Reading an Antibody Interface on an XRE-Family Regulator

The starting design is an antibody Fv, modelled against the helices and a connecting loop of a Paenibacillus transcriptional regulator with an XRE-family HTH domain.

Target sequence: MNLNLKEVGKRIRLVRKSRYRTAKAFSEFLGLSERHIHNIESGKNLPSFEILAQITNEFHVTIDFILFGQKRGLVYEENWDALLNTFNSLSPDGRQTLFHIAKELLRLENKITGGNSE

Starting design: VH: EVQLVESGGGLVQPGRSLRLSCTASGFTFSDYYFSWVRQAPGKGLEWVAEIYNKENNYHTEYAESVKGRFTISRDDSKSIVYLQMNSLRTEDTALYYCTRVAKEYVPEKNLPATFMDVWGKGTTVTVSS VL: DIQMTQSPSSVSASVGDRVTITCRASQSVKEDLNWYQQKPGKAPKLLIYAADVLHSGVPSRFSGSGSGTDFTLTISSLQPEDFASYFCQQHEGAAMTFGGGTKVEME

Computed backbone of the complex, before any changes:
Amino acid sequence: MNLNLKEVGKRIRLVRKSRYRTAKAFSEFLGLSERHIHNIESGKNLPSFEILAQITNEFHVTIDFILFGQKRGLVYEENWDALLNTFNSLSPDGRQTLFHIAKELLRLENKITGGNSE
Amino acid sequence: EVQLVESGGGLVQPGRSLRLSCTASGFTFSDYYFSWVRQAPGKGLEWVAEIYNKENNYHTEYAESVKGRFTISRDDSKSIVYLQMNSLRTEDTALYYCTRVAKEYVPEKNLPATFMDVWGKGTTVTVSS
Amino acid sequence: DIQMTQSPSSVSASVGDRVTITCRASQSVKEDLNWYQQKPGKAPKLLIYAADVLHSGVPSRFSGSGSGTDFTLTISSLQPEDFASYFCQQHEGAAMTFGGGTKVEME
């Protein structure tokens, strides 16, 4: 699997924005220059192993996710095997339906946590 | 029920200090960042400062116009955000809003978005001789 | 700090009109742009975030578009409650700077 620096940078930006709104704040946390963070997030530079270790440890993500986009390795849930077995037991149409439902649940959760005052 | 209530505004002379408070209720205070935004009479909105939560080391940012004079802080045990304003100038005269800064994941963009979803009514600061 | 230039500064319009407000950033803010509505004597209220996502409870006549440096808020058919001031805000930079505002007023 070839390393795609632009995709690595995008995933680092995603992880950063979950906690640090700005590259400036993130650079201060990591002890790097703001320009260096911009270069990493745009894919101009590969982060050092030390930087990767800090990110994965602090943000509770895996190196597999950052480097290769491994989606199932992001968070381990106690019922993951049961969910996977359920998915594998579905027809192709059932799998697509489950994916659609999951996306809509996420949108609904984002609306609830975003909070209207009503 | 979700509320931000500002207090501590008033009339003060240039060079003096004032401390604003913002009391939060109806939500989990420690999950959110907070900001101060001010509005001079008849003018637009001006961002002043932002403070992150404990998980993110209470990181702060300031507008250049207030850097070195104003300090944002928070007390998570009391659910209060503060703005300490030192060396006040006439151009600091404004209605000061406390805002809740929220994040929401946007699947279509595969990124979190940041926005101010709750605003208080504001507290007026007047700096004049 | 990233400068946000908002135009026009005011619009005179009638109920039912299509109103378009623009916001230009001095450098790319990517998709990190919000729109707020402020009625006289009231605190601002979030309308749109991430350039084009409506906040919960915002009527569908509001829409946002753009990315990078050029952004647009559109009200497809102006209603009486839409006479207000509108502000864009970027959050890519360390300072969360606002545009100068656009006042939408009755013709």

Every verdict on binding here, like every structure, comes from computation rather than measurement. Numbering is sequential along each chain. Binder residues are marked heavy or light, and all others belong to the target.

The site is rich in positive charge. Light Glu31, light Asp32 and light Glu92 gather around target Arg13, with light Asp32 also reaching Lys17. Heavy Glu55, heavy Glu50 and heavy Glu61 pair with target Arg19, Arg21 and Lys24 respectively, while CDR-H3 lies along Leu14, Lys17 and Ser18. This design is our first baseline, and any mutant that improves on the baseline replaces it.

Problem: What happens when heavy Tyr52→Asp trades a ring in CDR-H2 for a short acid?

Solution: Predicted affinity holds about level, and the baseline stays. The tyrosine rests against target Tyr20 and Ala25 and hydrogen-bonds to the Arg21 backbone, whereas aspartate makes no lasting contact. New hydrogen bonds elsewhere, including one from heavy Lys103 to the Ser18 backbone, may compensate.

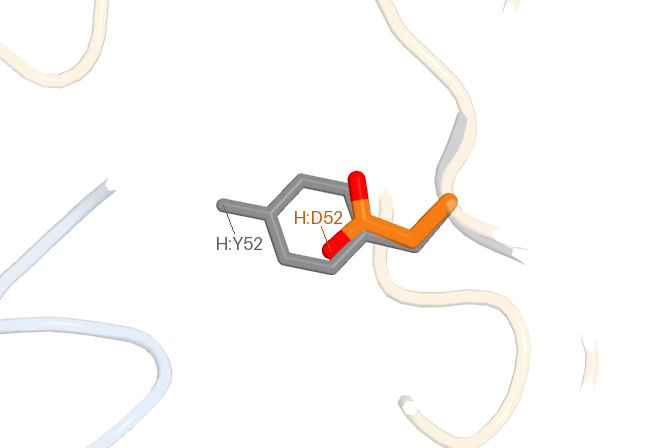
Heavy Tyr52→Asp, with no target residue near enough to draw; close-ups show the old side chain in gray, the new in orange and target residues in blue. Throughout, dashed lines are the polar contacts of just the one model drawn; a bond that most other predictions lack is treated as absent in the text.

Problem: How does the bulkier heavy Thr114→Tyr fare in CDR-H3?

Solution: Predicted affinity rises, and this mutant becomes the baseline. Threonine only leans on target Arg21. Tyrosine keeps that contact and adds a hydrogen bond to the Lys17 backbone, so its longer reach probably helps. Heavy Pro112 and heavy Lys103 also gain hydrogen bonds, although the loop gives up some packing on Leu14 and Lys17.

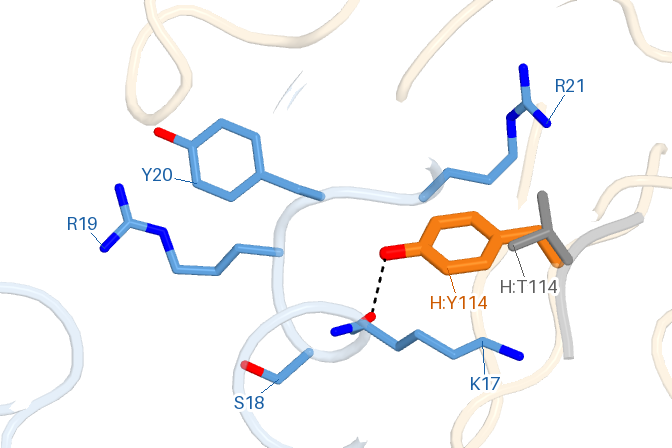
Heavy Thr114→Tyr beside target Lys17 through Arg21.

Problem: What does a positive charge in CDR-H1, heavy Tyr33→Arg, do?

Solution: Predicted affinity falls. Either residue hydrogen-bonds to the target Arg19 backbone, but the mutant loses the bond from heavy His59 to Glu28 and the packing of heavy Glu61 against Lys24. A cation may also be unwelcome so near the target's arginines.

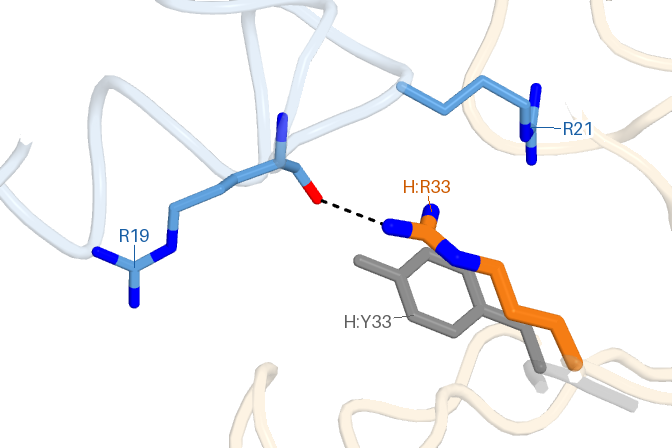
Heavy Tyr33→Arg with target Arg19 and Arg21.

Problem: Suppose heavy Pro112→Phe puts an aromatic ring into CDR-H3. What follows?

Solution: There is little change in predicted affinity, so proline stays. Both residues lie against target Lys17 and bond to it through their backbone. Phenylalanine also covers Leu14 and Ser18, but heavy Leu111 loses Leu14, which suggests that the packing is mostly redistributed.

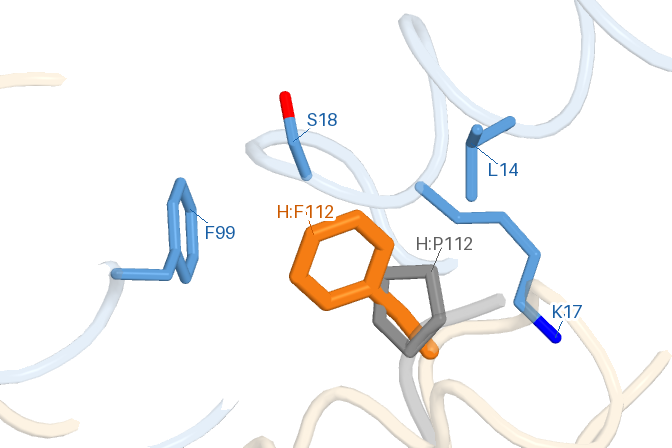
Heavy Pro112→Phe among target Leu14, Lys17, Ser18 and Phe99.

Problem: Heavy Lys103→Asp reverses a charge in CDR-H3. How does the design respond?

Solution: Its predicted affinity falls. Lysine lies along target Ser18 and hydrogen-bonds to its backbone, while aspartate only grazes it. Even on a positive target, an acid is apparently no substitute for a long hydrogen-bond donor.

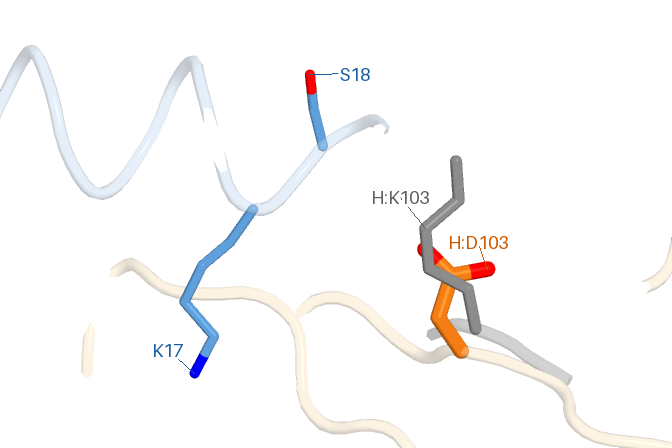
Heavy Lys103→Asp near target Lys17 and Ser18.

Problem: What comes of pairing heavy Asn110→Lys in CDR-H3 with light Glu92→Tyr in CDR-L3?

Solution: Predicted affinity falls sharply. Heavy position 110 hardly reaches target Leu14 with either side chain. Light Glu92, however, surrenders its salt bridge to Arg13, and tyrosine merely brushes Arg13 and Thr22. The lost bridge is a plausible cause, though this pair cannot separate the two mutations.

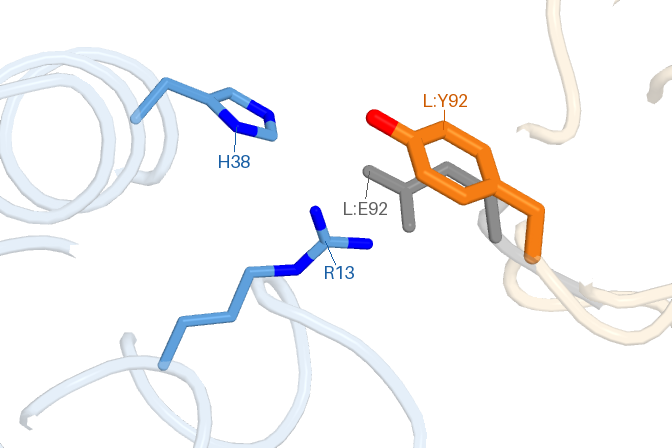
Light Glu92→Tyr with target Arg13 and His38.

Problem: What is the effect of removing a hydroxyl from CDR-H3 with heavy Tyr105→Phe?

Solution: Predicted affinity is essentially unchanged, as is the baseline. Both rings only skim target Leu14, so the hydroxyl has no evident job at the interface.

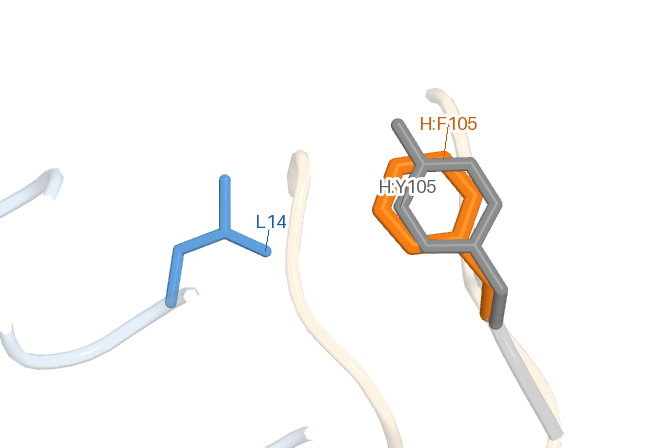
Heavy Tyr105→Phe near target Leu14.

Problem: Where do heavy Leu111→Tyr in CDR-H3 and light Ala94→Asp in CDR-L3 take us together?

Solution: Predicted affinity falls, and the pose shifts. Heavy position 111 moves its packing from target Leu14 to Lys17. Light Asp94 retains alanine's backbone bond to Arg21 and meets Lys24, but it also sits close to Glu34. Repulsion between those acids may contribute, as may the larger ring.

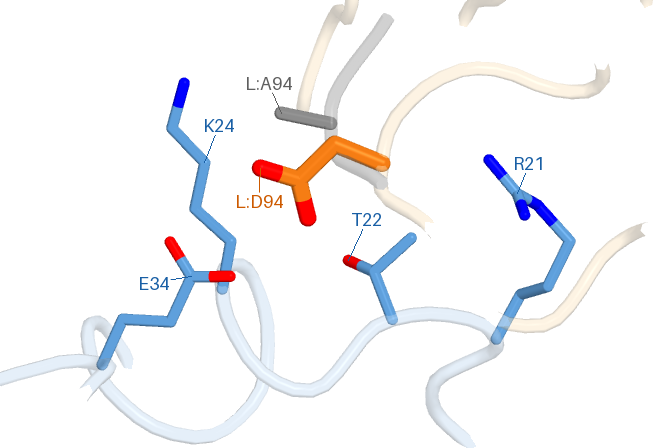
Light Ala94→Asp with target Arg21, Thr22, Lys24 and Glu34.

Problem: And if heavy Leu111→Tyr comes with heavy Tyr52→Asn?

Solution: This pair also lowers predicted affinity. Heavy Asn52 loses the ring's packing and its bond to the target Arg21 backbone, and heavy Tyr111 has only glancing contact with Leu14 and Lys17. Since aspartate is tolerated at heavy position 52 in the starting design, suspicion turns to heavy Tyr111, but it is never tested alone.

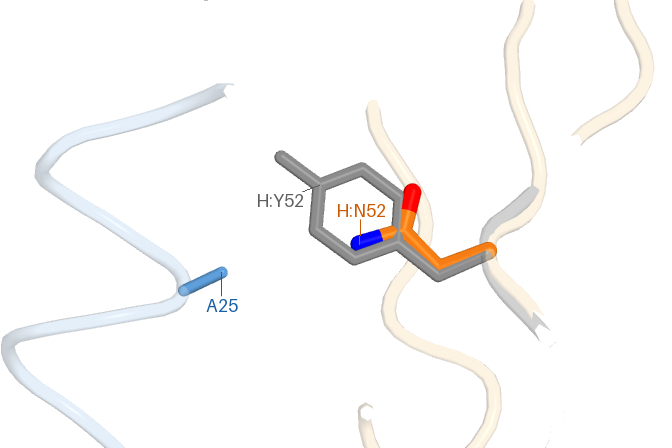
Heavy Tyr52→Asn near target Ala25.

Problem: Light Glu92→Gln keeps the side chain's size and removes its charge. What should we expect?

Solution: Predicted affinity falls. The salt bridge to target Arg13 becomes an ordinary hydrogen bond, and a new bridge from light Glu31 to Lys17 does not make up the difference. The charge itself seems to matter here.

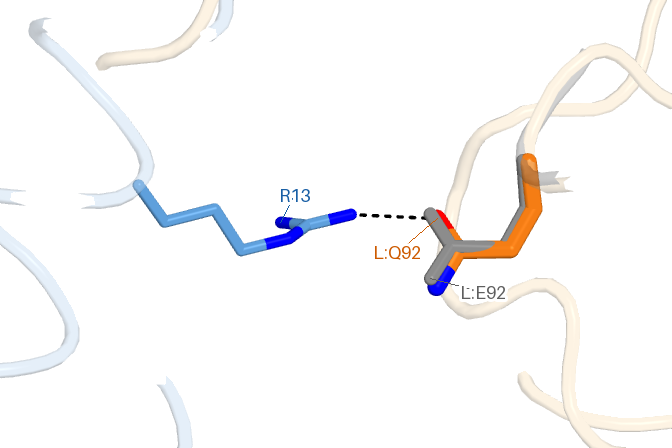
Light Glu92→Gln facing target Arg13.

Problem: What happens when heavy Asn56→Ala trims a CDR-H2 amide to a methyl group?

Solution: Predicted affinity rises greatly, giving a new baseline. Asparagine hydrogen-bonds to target Arg19, whereas alanine nestles against Tyr20. Its neighbours rearrange: heavy Asn57 bonds to Tyr20, heavy Tyr33 gains the Arg21 backbone, and heavy Tyr52 switches from that backbone to Thr22. A small nonpolar residue probably lets the loop settle into a better fit.

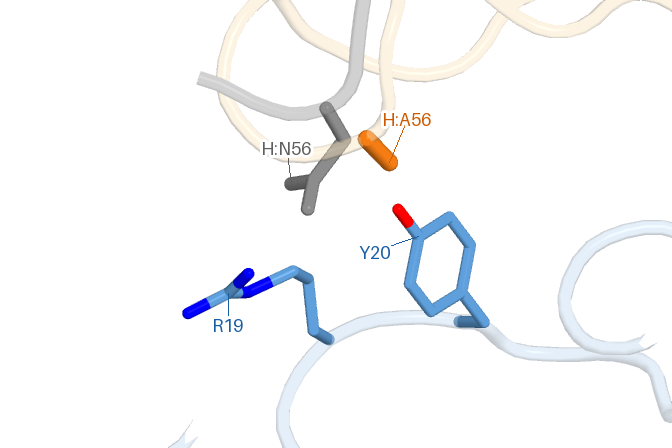
Heavy Asn56→Ala beside target Arg19 and Tyr20.

Problem: How does a branched side chain at the same spot, heavy Ala56→Val, compare?

Solution: With valine, predicted affinity falls. It touches target Arg19 as well as Tyr20, but heavy Tyr52 comes off Tyr20, and heavy Tyr33 and heavy Glu50 each lose a contact with Arg21. The added bulk appears to disturb the surrounding fit.

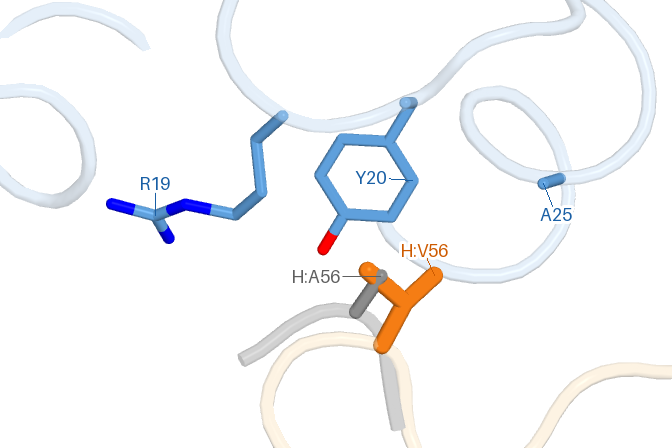
Heavy Ala56→Val with target Arg19, Tyr20 and Ala25.

Problem: What about exchanging an acid for a broad ring in CDR-H2, heavy Glu50→Trp?

Solution: Predicted affinity falls. Tryptophan still presses against target Arg21 but cannot form glutamate's salt bridge, which is the likeliest cost. The bonds from heavy Tyr52 to Thr22 and heavy Asn57 to Tyr20 also disappear.

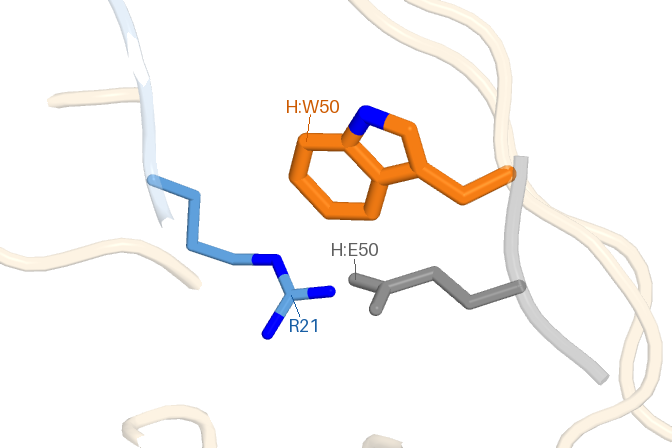
Heavy Glu50→Trp against target Arg21.

Problem: How do heavy Tyr33→Gly in CDR-H1 and light Ala95→Pro in CDR-L3 fare as a pair?

Solution: The result is a fall in predicted affinity. Glycine loses tyrosine's hydrogen bonds to the target backbone at Arg19 and Arg21. Light position 95 has no persistent contact either way, yet its neighbour, light Ala94, lets go of Arg21, perhaps because proline constrains the loop. Either mutation could be responsible.

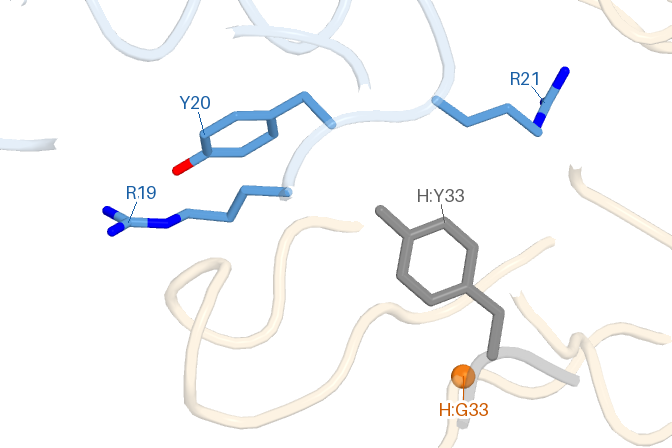
Heavy Tyr33→Gly with target Arg19, Tyr20 and Arg21.

Problem: What results from heavy Leu111→Ile in CDR-H3 together with light His91→Thr in CDR-L3?

Solution: Predicted affinity rises, and both mutations enter the baseline. In the preceding baseline, leucine rests on target Arg13 and Leu14. Isoleucine adds Lys17, which heavy Tyr114 now lies against too. Light position 91 bonds to Arg21 through its backbone with either residue. Closer packing along the helix is a reasonable explanation, but neither mutation can take the credit alone.

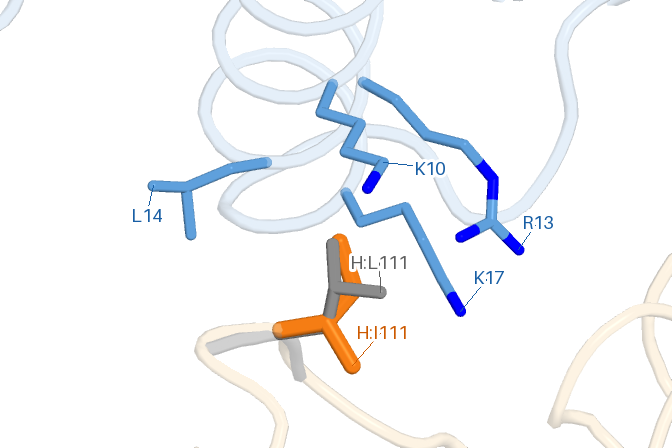
Heavy Leu111→Ile among target Lys10, Arg13, Leu14 and Lys17.

Problem: What does heavy Glu55→Trp do in CDR-H2?

Solution: Predicted affinity scarcely moves, and glutamate is kept. The salt bridge to target Arg19 goes, while packing against that arginine remains. The ring may compensate, or this bridge may simply be worth little.

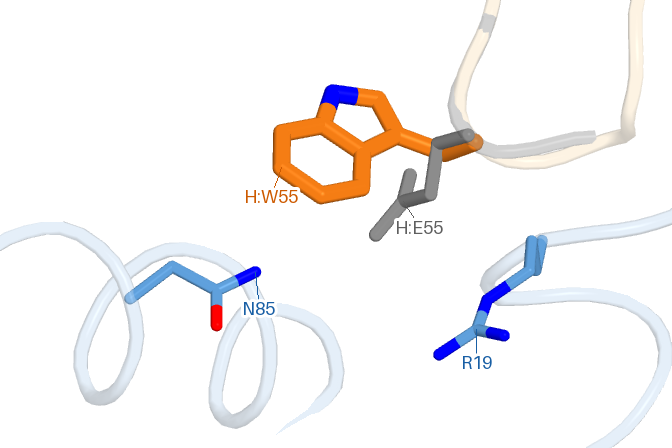
Heavy Glu55→Trp with target Arg19 and Asn85.

The best design overall carries heavy Asn56→Ala, heavy Leu111→Ile, heavy Thr114→Tyr and light His91→Thr. Its predicted affinity is far above that of the start, and its interface is modelled with confidence.

Final design: VH: EVQLVESGGGLVQPGRSLRLSCTASGFTFSDYYFSWVRQAPGKGLEWVAEIYNKEANYHTEYAESVKGRFTISRDDSKSIVYLQMNSLRTEDTALYYCTRVAKEYVPEKNIPAYFMDVWGKGTTVTVSS VL: DIQMTQSPSSVSASVGDRVTITCRASQSVKEDLNWYQQKPGKAPKLLIYAADVLHSGVPSRFSGSGSGTDFTLTISSLQPEDFASYFCQQTEGAAMTFGGGTKVEME

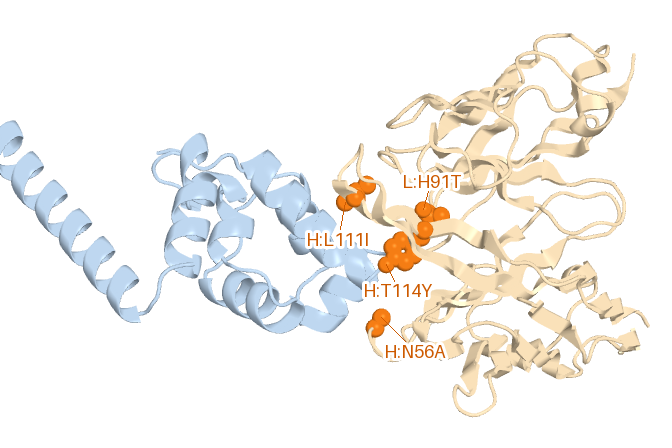
The final complex, with the target in pale blue, the binder in pale orange and side chains that differ from the start as orange spheres.

What, then, does this target want? The predictions favor well-placed acids, especially light Glu92 opposite target Arg13 and heavy Glu50 opposite Arg21. They also favor side chains that reach the target backbone from Lys17 to Arg21 and donate hydrogen bonds: heavy Tyr114, heavy Lys103 and heavy Tyr33. For packing, they prefer a small alanine at heavy position 56 against Tyr20, and heavy Ile111 along the helix in combination with light Thr91.

Heavy positions 52, 55, 105 and 112 each tolerate a substitution without predicted gain. The predictions argue against removing the two key acids, placing arginine at heavy 33 or aspartate at heavy 103, and enlarging heavy Ala56. With less certainty, they also discourage tyrosine at heavy 111 and an acid at light 94, close to target Glu34.